The target was a bacterial YdhG-like domain-containing protein.

Target sequence: MSSENKTQPTEADVIEFINQVENAQRREDALVLLDMFKDITGEQPVLWGSSIIGFGTYTYALASGKKQAFMRSGFSPRKQNLSVYVGAGMAEKPELMENLGKHKTSKACLYINKLADVDLAVLASIIKSDIAVMNLRYPE

Starting minibinder sequence: GISRAELEEFIALAPPLEGLARSYLSKPSEDVREMAREVFEILAAGMDKEEARRARRLFRKIMGEDQ

Backbone model:
């Protein structure tokens, strides 16, 4: 079976973006998160917009009837923090947050200054919870 | 603030932001605003101009940035 050549953002584009992150600790942490998300999701990373690294996709319908895609989960190494898009996972298993370590949240995102502040096994569990909920909510 | 009808309209325009929209306070931290805004702009790029204008007005109300 021949491989299919698809024009999509590649992991190389994501790595190039991460390499431009000025803060050395955040850059190193972003590479750890990249690998963690790849392992958990089985998906290749895709750069959304200018700075959001996404894994997997789902479709939703606009009011016009047009269908759009968005990432199932992901993260963004931002100037002040690592922003992790795991709102569904946090809502599903809020007890995991008690053992995570130093963080802040919104409904959609988990904010971490550096990965040394958190238990990576707990973070992985939050990501797994998020993917599980998103897969149930959006099977396609 | 935002009315219930307006909230439901925004969610229909921007489903990935539903969680933020339903629980949002009028003045989020800078971190929340930055992430929410970048996500909104990604979604808005897929809308026609009229939908994007309407969604942006509603988004500003949700973010507490309306004038």
């Amino acid at each position: 079976m021949s491989s299919e050549n698809k024009t999509q953002p590649t992991e190389a584009d994501v790595i190039e973006f991460i390499n431009q992150v000025e803060n050395a600790q955040r850059r190193e942490d972003a590479l750890v998160l990249l690998d963690m998300f790849k392992d958990i999701t089985g998906e290749q990373p895709v750069l959304w917009g200018s700075s959001i690294i996404g894994f997997g996709t789902y479709t939703y319908a606009l009011a016009s009837g047009k269908k759009q895609a968005f990432m199932r989960s992901g993260f963004s190494p931002r100037k002040q923090n690592l922003s992790v898009y795991v709102g569904a996972g946090m809502a599903e298993k809020p007890e995991l947050m008690e053992n995570l370590g130093k963080h802040k949240t919104s409904k959609a995102c988990l904010y971490i200054n550096k990965l040394a502040d958190v238990d990576l096994a707990v973070l992985a569990s939050i990501i797994k919870s998020d993917i599980a909920v998103m897969n149930l909510r959006y099977p396609e | 603030g935002i009315s219930r009808a307006e909230l439901e309209e925004f969610i229909a325009l921007a489903p990935p932001l539903e969680g933020l929209a339903r629980s949002y306070l009028s003045k989020p931290s800078e971190d929340v605003r930055e992430m929410a805004r970048e996500v909104f702009e990604i979604l808005a790029a897929g809308m026609d101009k009229e939908e994007a204008r309407r969604a942006r007005r509603l988004f500003r109300k949700i973010m507490g940035e309306d004038q």

All structures and binding effects described here were predicted by computation, and none was measured.

In round 1, the binder mutation G46->Q was predicted to stabilize the complex, and this variant became the working design. Glycine, in helix 3, had offered only a backbone hydrogen bond to target Q68. Glutamine packed against target Q68 and A69 and hydrogen-bonded to the backbone of A69, while its own backbone bonded to target K66. Having a side chain to reach this strand probably helped in this setting.

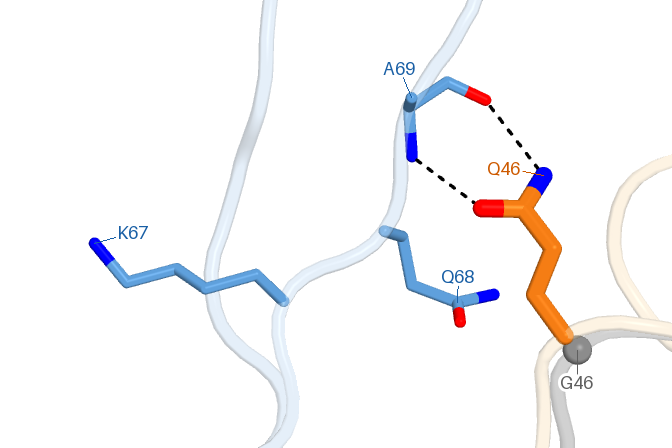
G46->Q beside target K67, Q68 and A69, with the old side chain in gray, the new one in orange and target residues in blue. Throughout, dashed lines are the polar contacts of just the one model drawn; some don't hold up in repeat predictions, and the text doesn't count them.

Round 2 tried E38->R + I42->V in helix 3 and was predicted to destabilize the complex greatly. Binder E38 had hydrogen-bonded to target S50 and S51 and formed a salt bridge with target R78, while binder I42 rested on target W48, G49 and F70. The variant could not be placed reliably. Charge repulsion and reduced hydrophobic packing were both plausible causes.

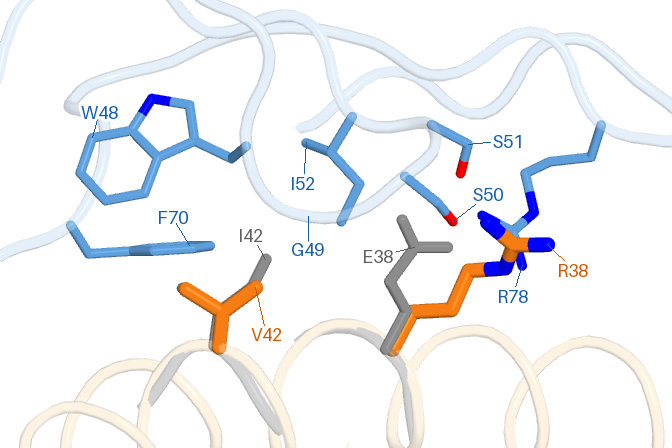
E38->R + I42->V, overlaid on the earlier design's pose, with target W48, S50, S51, F70 and R78.

In round 3, A14->S + E51->Q left predicted stability about the same, and neither was kept. Binder position 14, in a loop, only grazed target Y60 with either side chain. In helix 4, glutamine lost the hydrogen bond from binder E51 to target S64, suggesting that this bond mattered little.

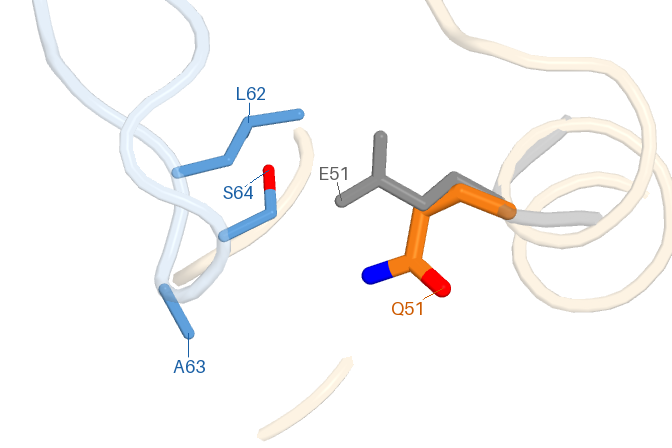
E51->Q near target L62, A63 and S64.

L43->M, in round 4, was predicted to destabilize the complex. Both side chains packed from helix 3 against target F70, but the backbone hydrogen bond to target Q68 disappeared. Branched leucine may have fitted the aromatic surface better than the more flexible methionine.

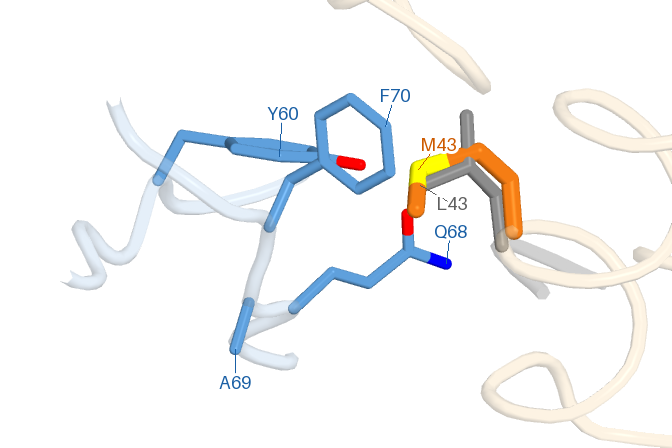
L43->M among target Y60, Q68, A69 and F70.

Round 5 introduced E51->F, with no appreciable change in predicted stability. The ring lay against target S64 in place of the hydrogen bond, and contacts elsewhere were both gained and lost. The working design retained E51.

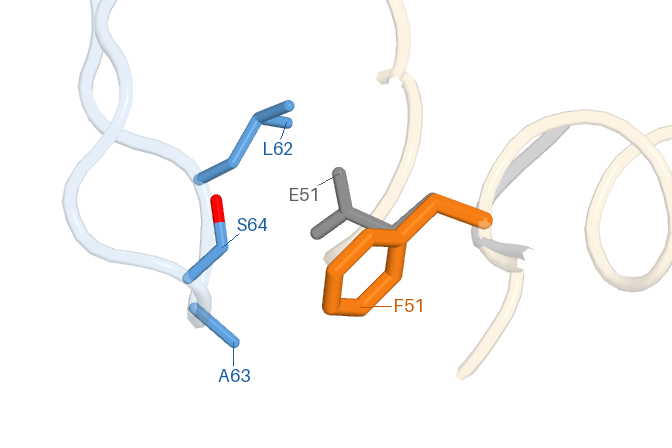
E51->F beside target L62, A63 and S64.

M47->D, in round 6, was predicted to be roughly neutral and was not carried forward. This loop methionine had only brushed target L62, K66 and Q68, whereas aspartate formed a salt bridge with K66. The cost of stripping water from the charges may have offset their attraction.

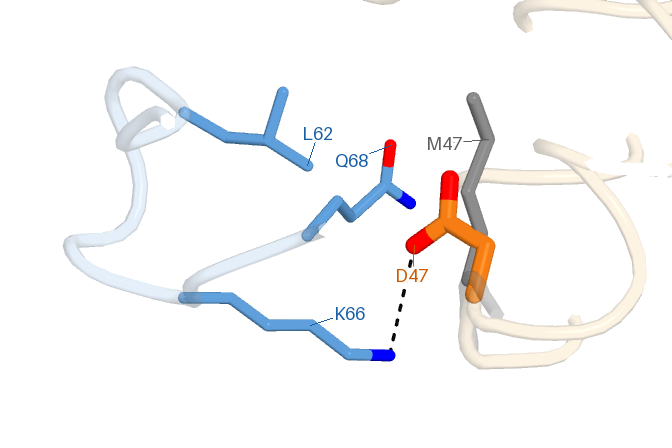
M47->D with target L62, K66 and Q68.

In round 7, E38->L was predicted to destabilize the complex severely, and no dependable binding pose emerged. A leucine side chain could supply neither the hydrogen bonds to target S50 and S51 nor the charge facing target R78. This single mutation suggested that the polar network anchored the binder.

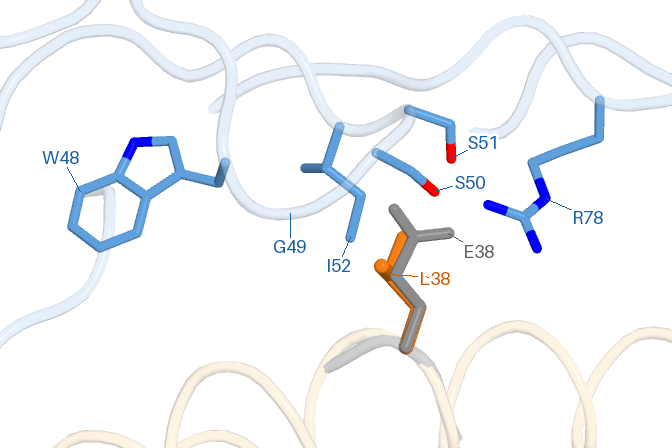
E38->L, superimposed on the earlier design's pose, with target S50, S51, I52 and R78.

Round 8 combined E38->D + Q46->G, which was predicted to destabilize the complex. Aspartate kept the salt bridge to target R78 and a hydrogen bond to target S51, but the shorter side chain no longer reached target S50 or I52. Glycine gave up the packing on target Q68 and A69. Either loss could have contributed.

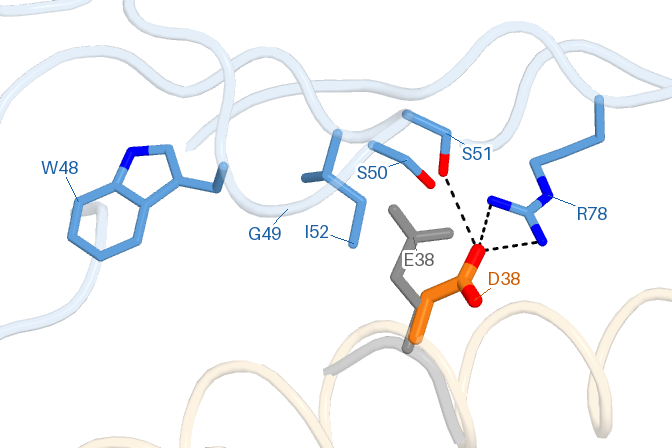
E38->D facing target S50, S51, I52 and R78.

For M35->Y + E38->Y in round 9, the prediction was a large destabilization. At binder position 35, in helix 3, tyrosine still packed against target I52, S83 and Y85, but exchanged target S76 and R78 for C109. Binder Y38 lay against target I52 and R78 without glutamate's hydrogen bonds or salt bridge. That loss offered a likely explanation, although the effect of M35->Y was not isolated.

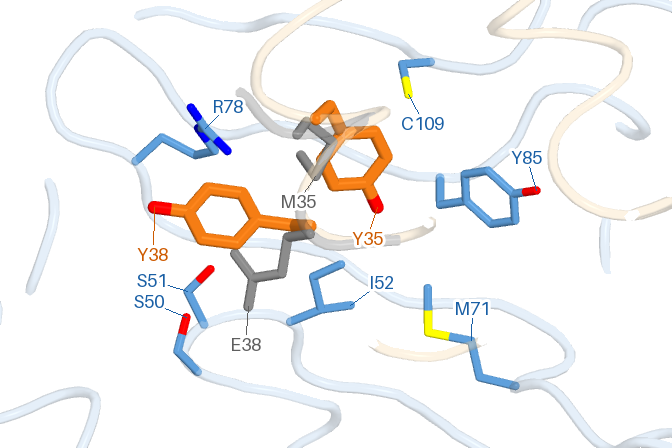
M35->Y + E38->Y among target S50, S51, I52, R78, Y85 and C109.

V39->K, in round 10, was predicted to destabilize the complex strongly. Valine had nestled from helix 3 against target F70 and Y85, and the lysine variant yielded no trustworthy placement. A long, charged side chain was probably hard to bury against these rings.

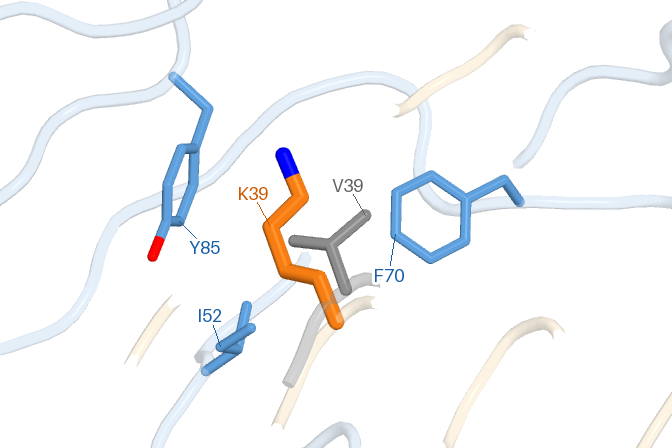
V39->K with target I52, F70 and Y85.

Round 11 brought S26->E + E51->L, a pair that was predicted to stabilize the complex and entered the working design. Binder S26, in helix 2, had lacked a consistent partner, whereas glutamate formed a salt bridge with target K107. Binder L20, R22 and S23 also gained contacts with that target loop. Binder L51 lost the bond to target S64 and merely skimmed target L62. The new charge pair was a plausible source of the gain, but neither mutation was tried alone.

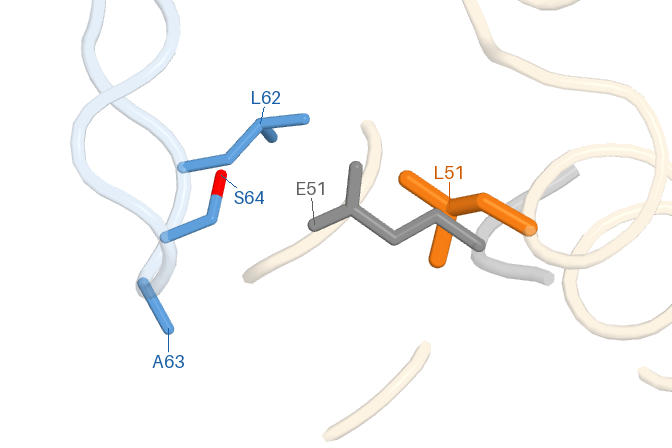
E51->L near target L62, A63 and S64.

In round 12, S23->K was predicted to destabilize the complex. The helix 2 serine had hydrogen-bonded to the backbone of target K107. Lysine instead leaned on target S106 and Y111, and binder L20, R22 and E26 lost their contacts with the loop. A small side chain here apparently let the helix sit close.

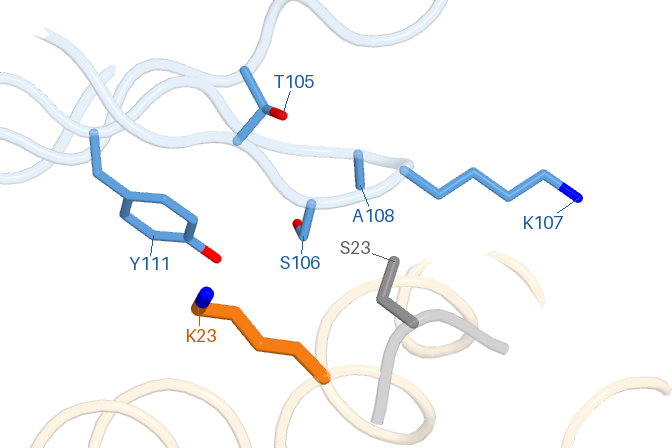
S23->K beside target S106, K107, A108 and Y111.

L20->F, in round 13, was predicted to stabilize the complex and was carried forward. From helix 2, leucine had touched target A108, while phenylalanine also reached target Y85 and C109. The broader aromatic side chain probably filled this largely hydrophobic patch more completely.

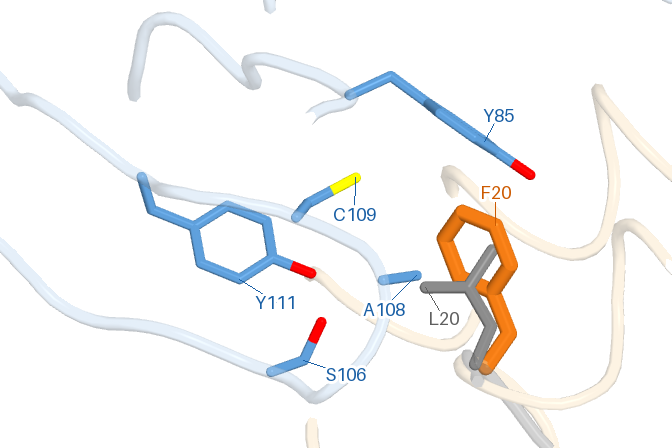
L20->F with target Y85, A108 and C109.

Round 14 paired F20->D + E38->Q, and the complex was predicted to be far less stable. Aspartate lost the ring's packing and made only glancing contact with target S106, K107 and A108. Glutamine hydrogen-bonded to target S51 and R78 but lacked the salt bridge and the bonds to target S50. With both sites altered, their shares of the loss could not be separated.

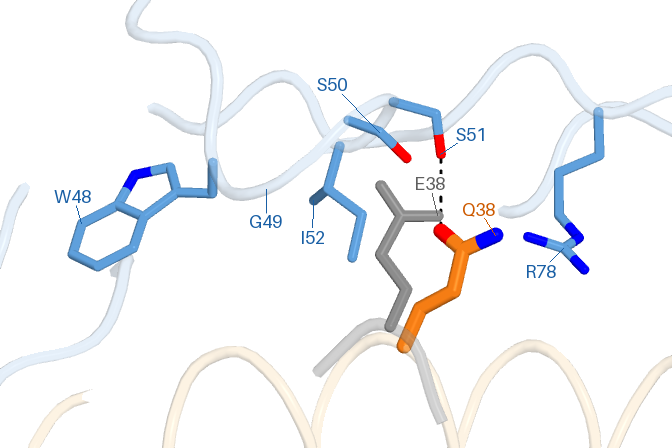
E38->Q facing target S50, S51, I52 and R78.

In round 15, S23->Y + M47->S was predicted to destabilize the complex greatly. Tyrosine lay against target S106 and K107 but lost serine's hydrogen bond to the K107 backbone, and binder R22 also lost contact there. Binder S47 gained a hydrogen bond to target Q68, which methionine had scarcely touched. Crowding at position 23 would agree with round 12, though a contribution from M47->S could not be excluded.

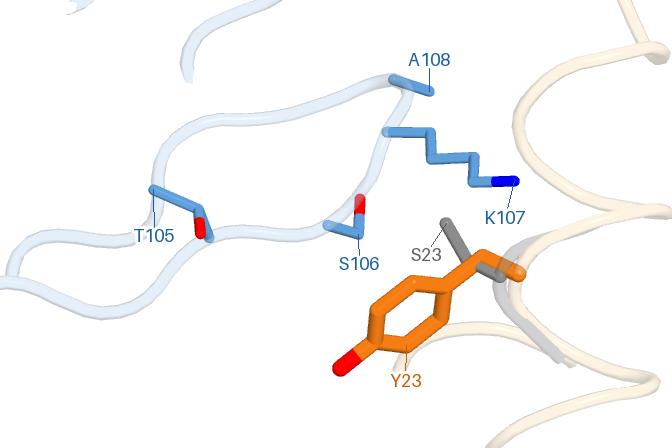
S23->Y beside target T105, S106, K107 and A108.

Q46->G, in round 16, made little difference to predicted stability, so the working design kept glutamine. The side-chain contacts with target Q68 and A69 vanished, but backbone hydrogen bonds formed from binder G46 to target K66 and from binder L43 to target Q68. These may have compensated, although the contacts did not fully explain the contrast with round 1.

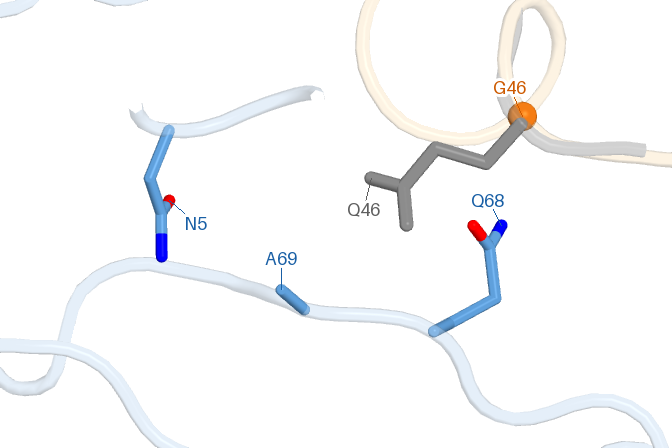
Q46->G with target N5, Q68 and A69.

Round 17 tested A45->L, which was predicted to leave stability essentially unchanged and was not adopted. Neither side chain at this helix 3 position made lasting contact with the target. A new salt bridge between binder E34 and target R78 brought no evident benefit.

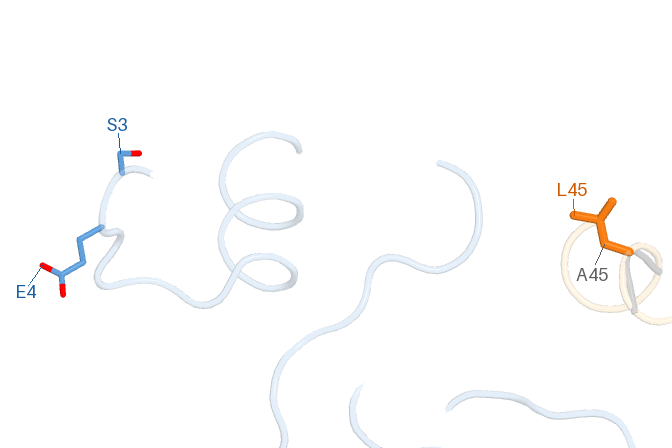
A45->L with target S3 and E4.

The best design overall was the working design from round 13, carrying L20->F + S26->E + G46->Q + E51->L. It was predicted to form a far more stable complex than the starting binder, and its interface was modelled with confidence.

Final sequence: GISRAELEEFIALAPPLEGFARSYLEKPSEDVREMAREVFEILAAQMDKELARRARRLFRKIMGEDQ

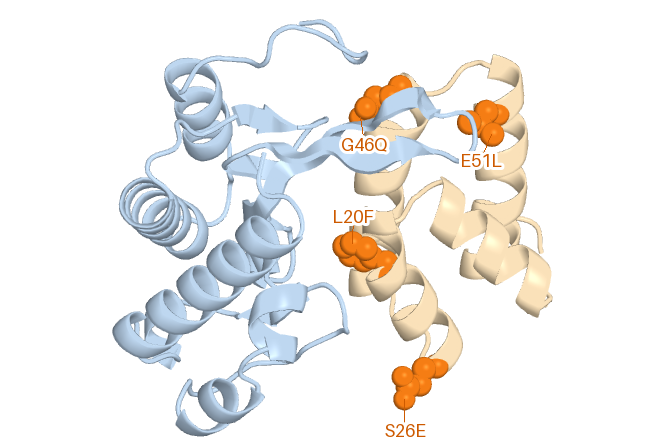
The whole final complex, with the target in pale blue, the binder in pale orange and side chains that differ from the start as orange spheres.

On binder helix 3, the predictions favored glutamate at position 38, with the charge to pair with target R78 and the reach to bond to target S50 and S51. Every variant that replaced it fared worse, although only leucine was tried alone. Around it they favored hydrophobic side chains: binder M35 against target I52 and C109, and binder V39, I42 and L43 around target F70. Lysine at position 39 was very costly, and methionine at 43 less so.

On helix 2, where binder P15 and P16 rested on target Y60, the predictions favored aromatic F20, a small hydrogen-bonding S23 and, in company with L51, an acidic E26 opposite target K107. Binder Q46 helped in one background only, and positions 14, 45, 47 and 51 appeared tolerant. The changes to avoid were those that disrupted the glutamate network, put charge on the hydrophobic patches or added bulk at position 23.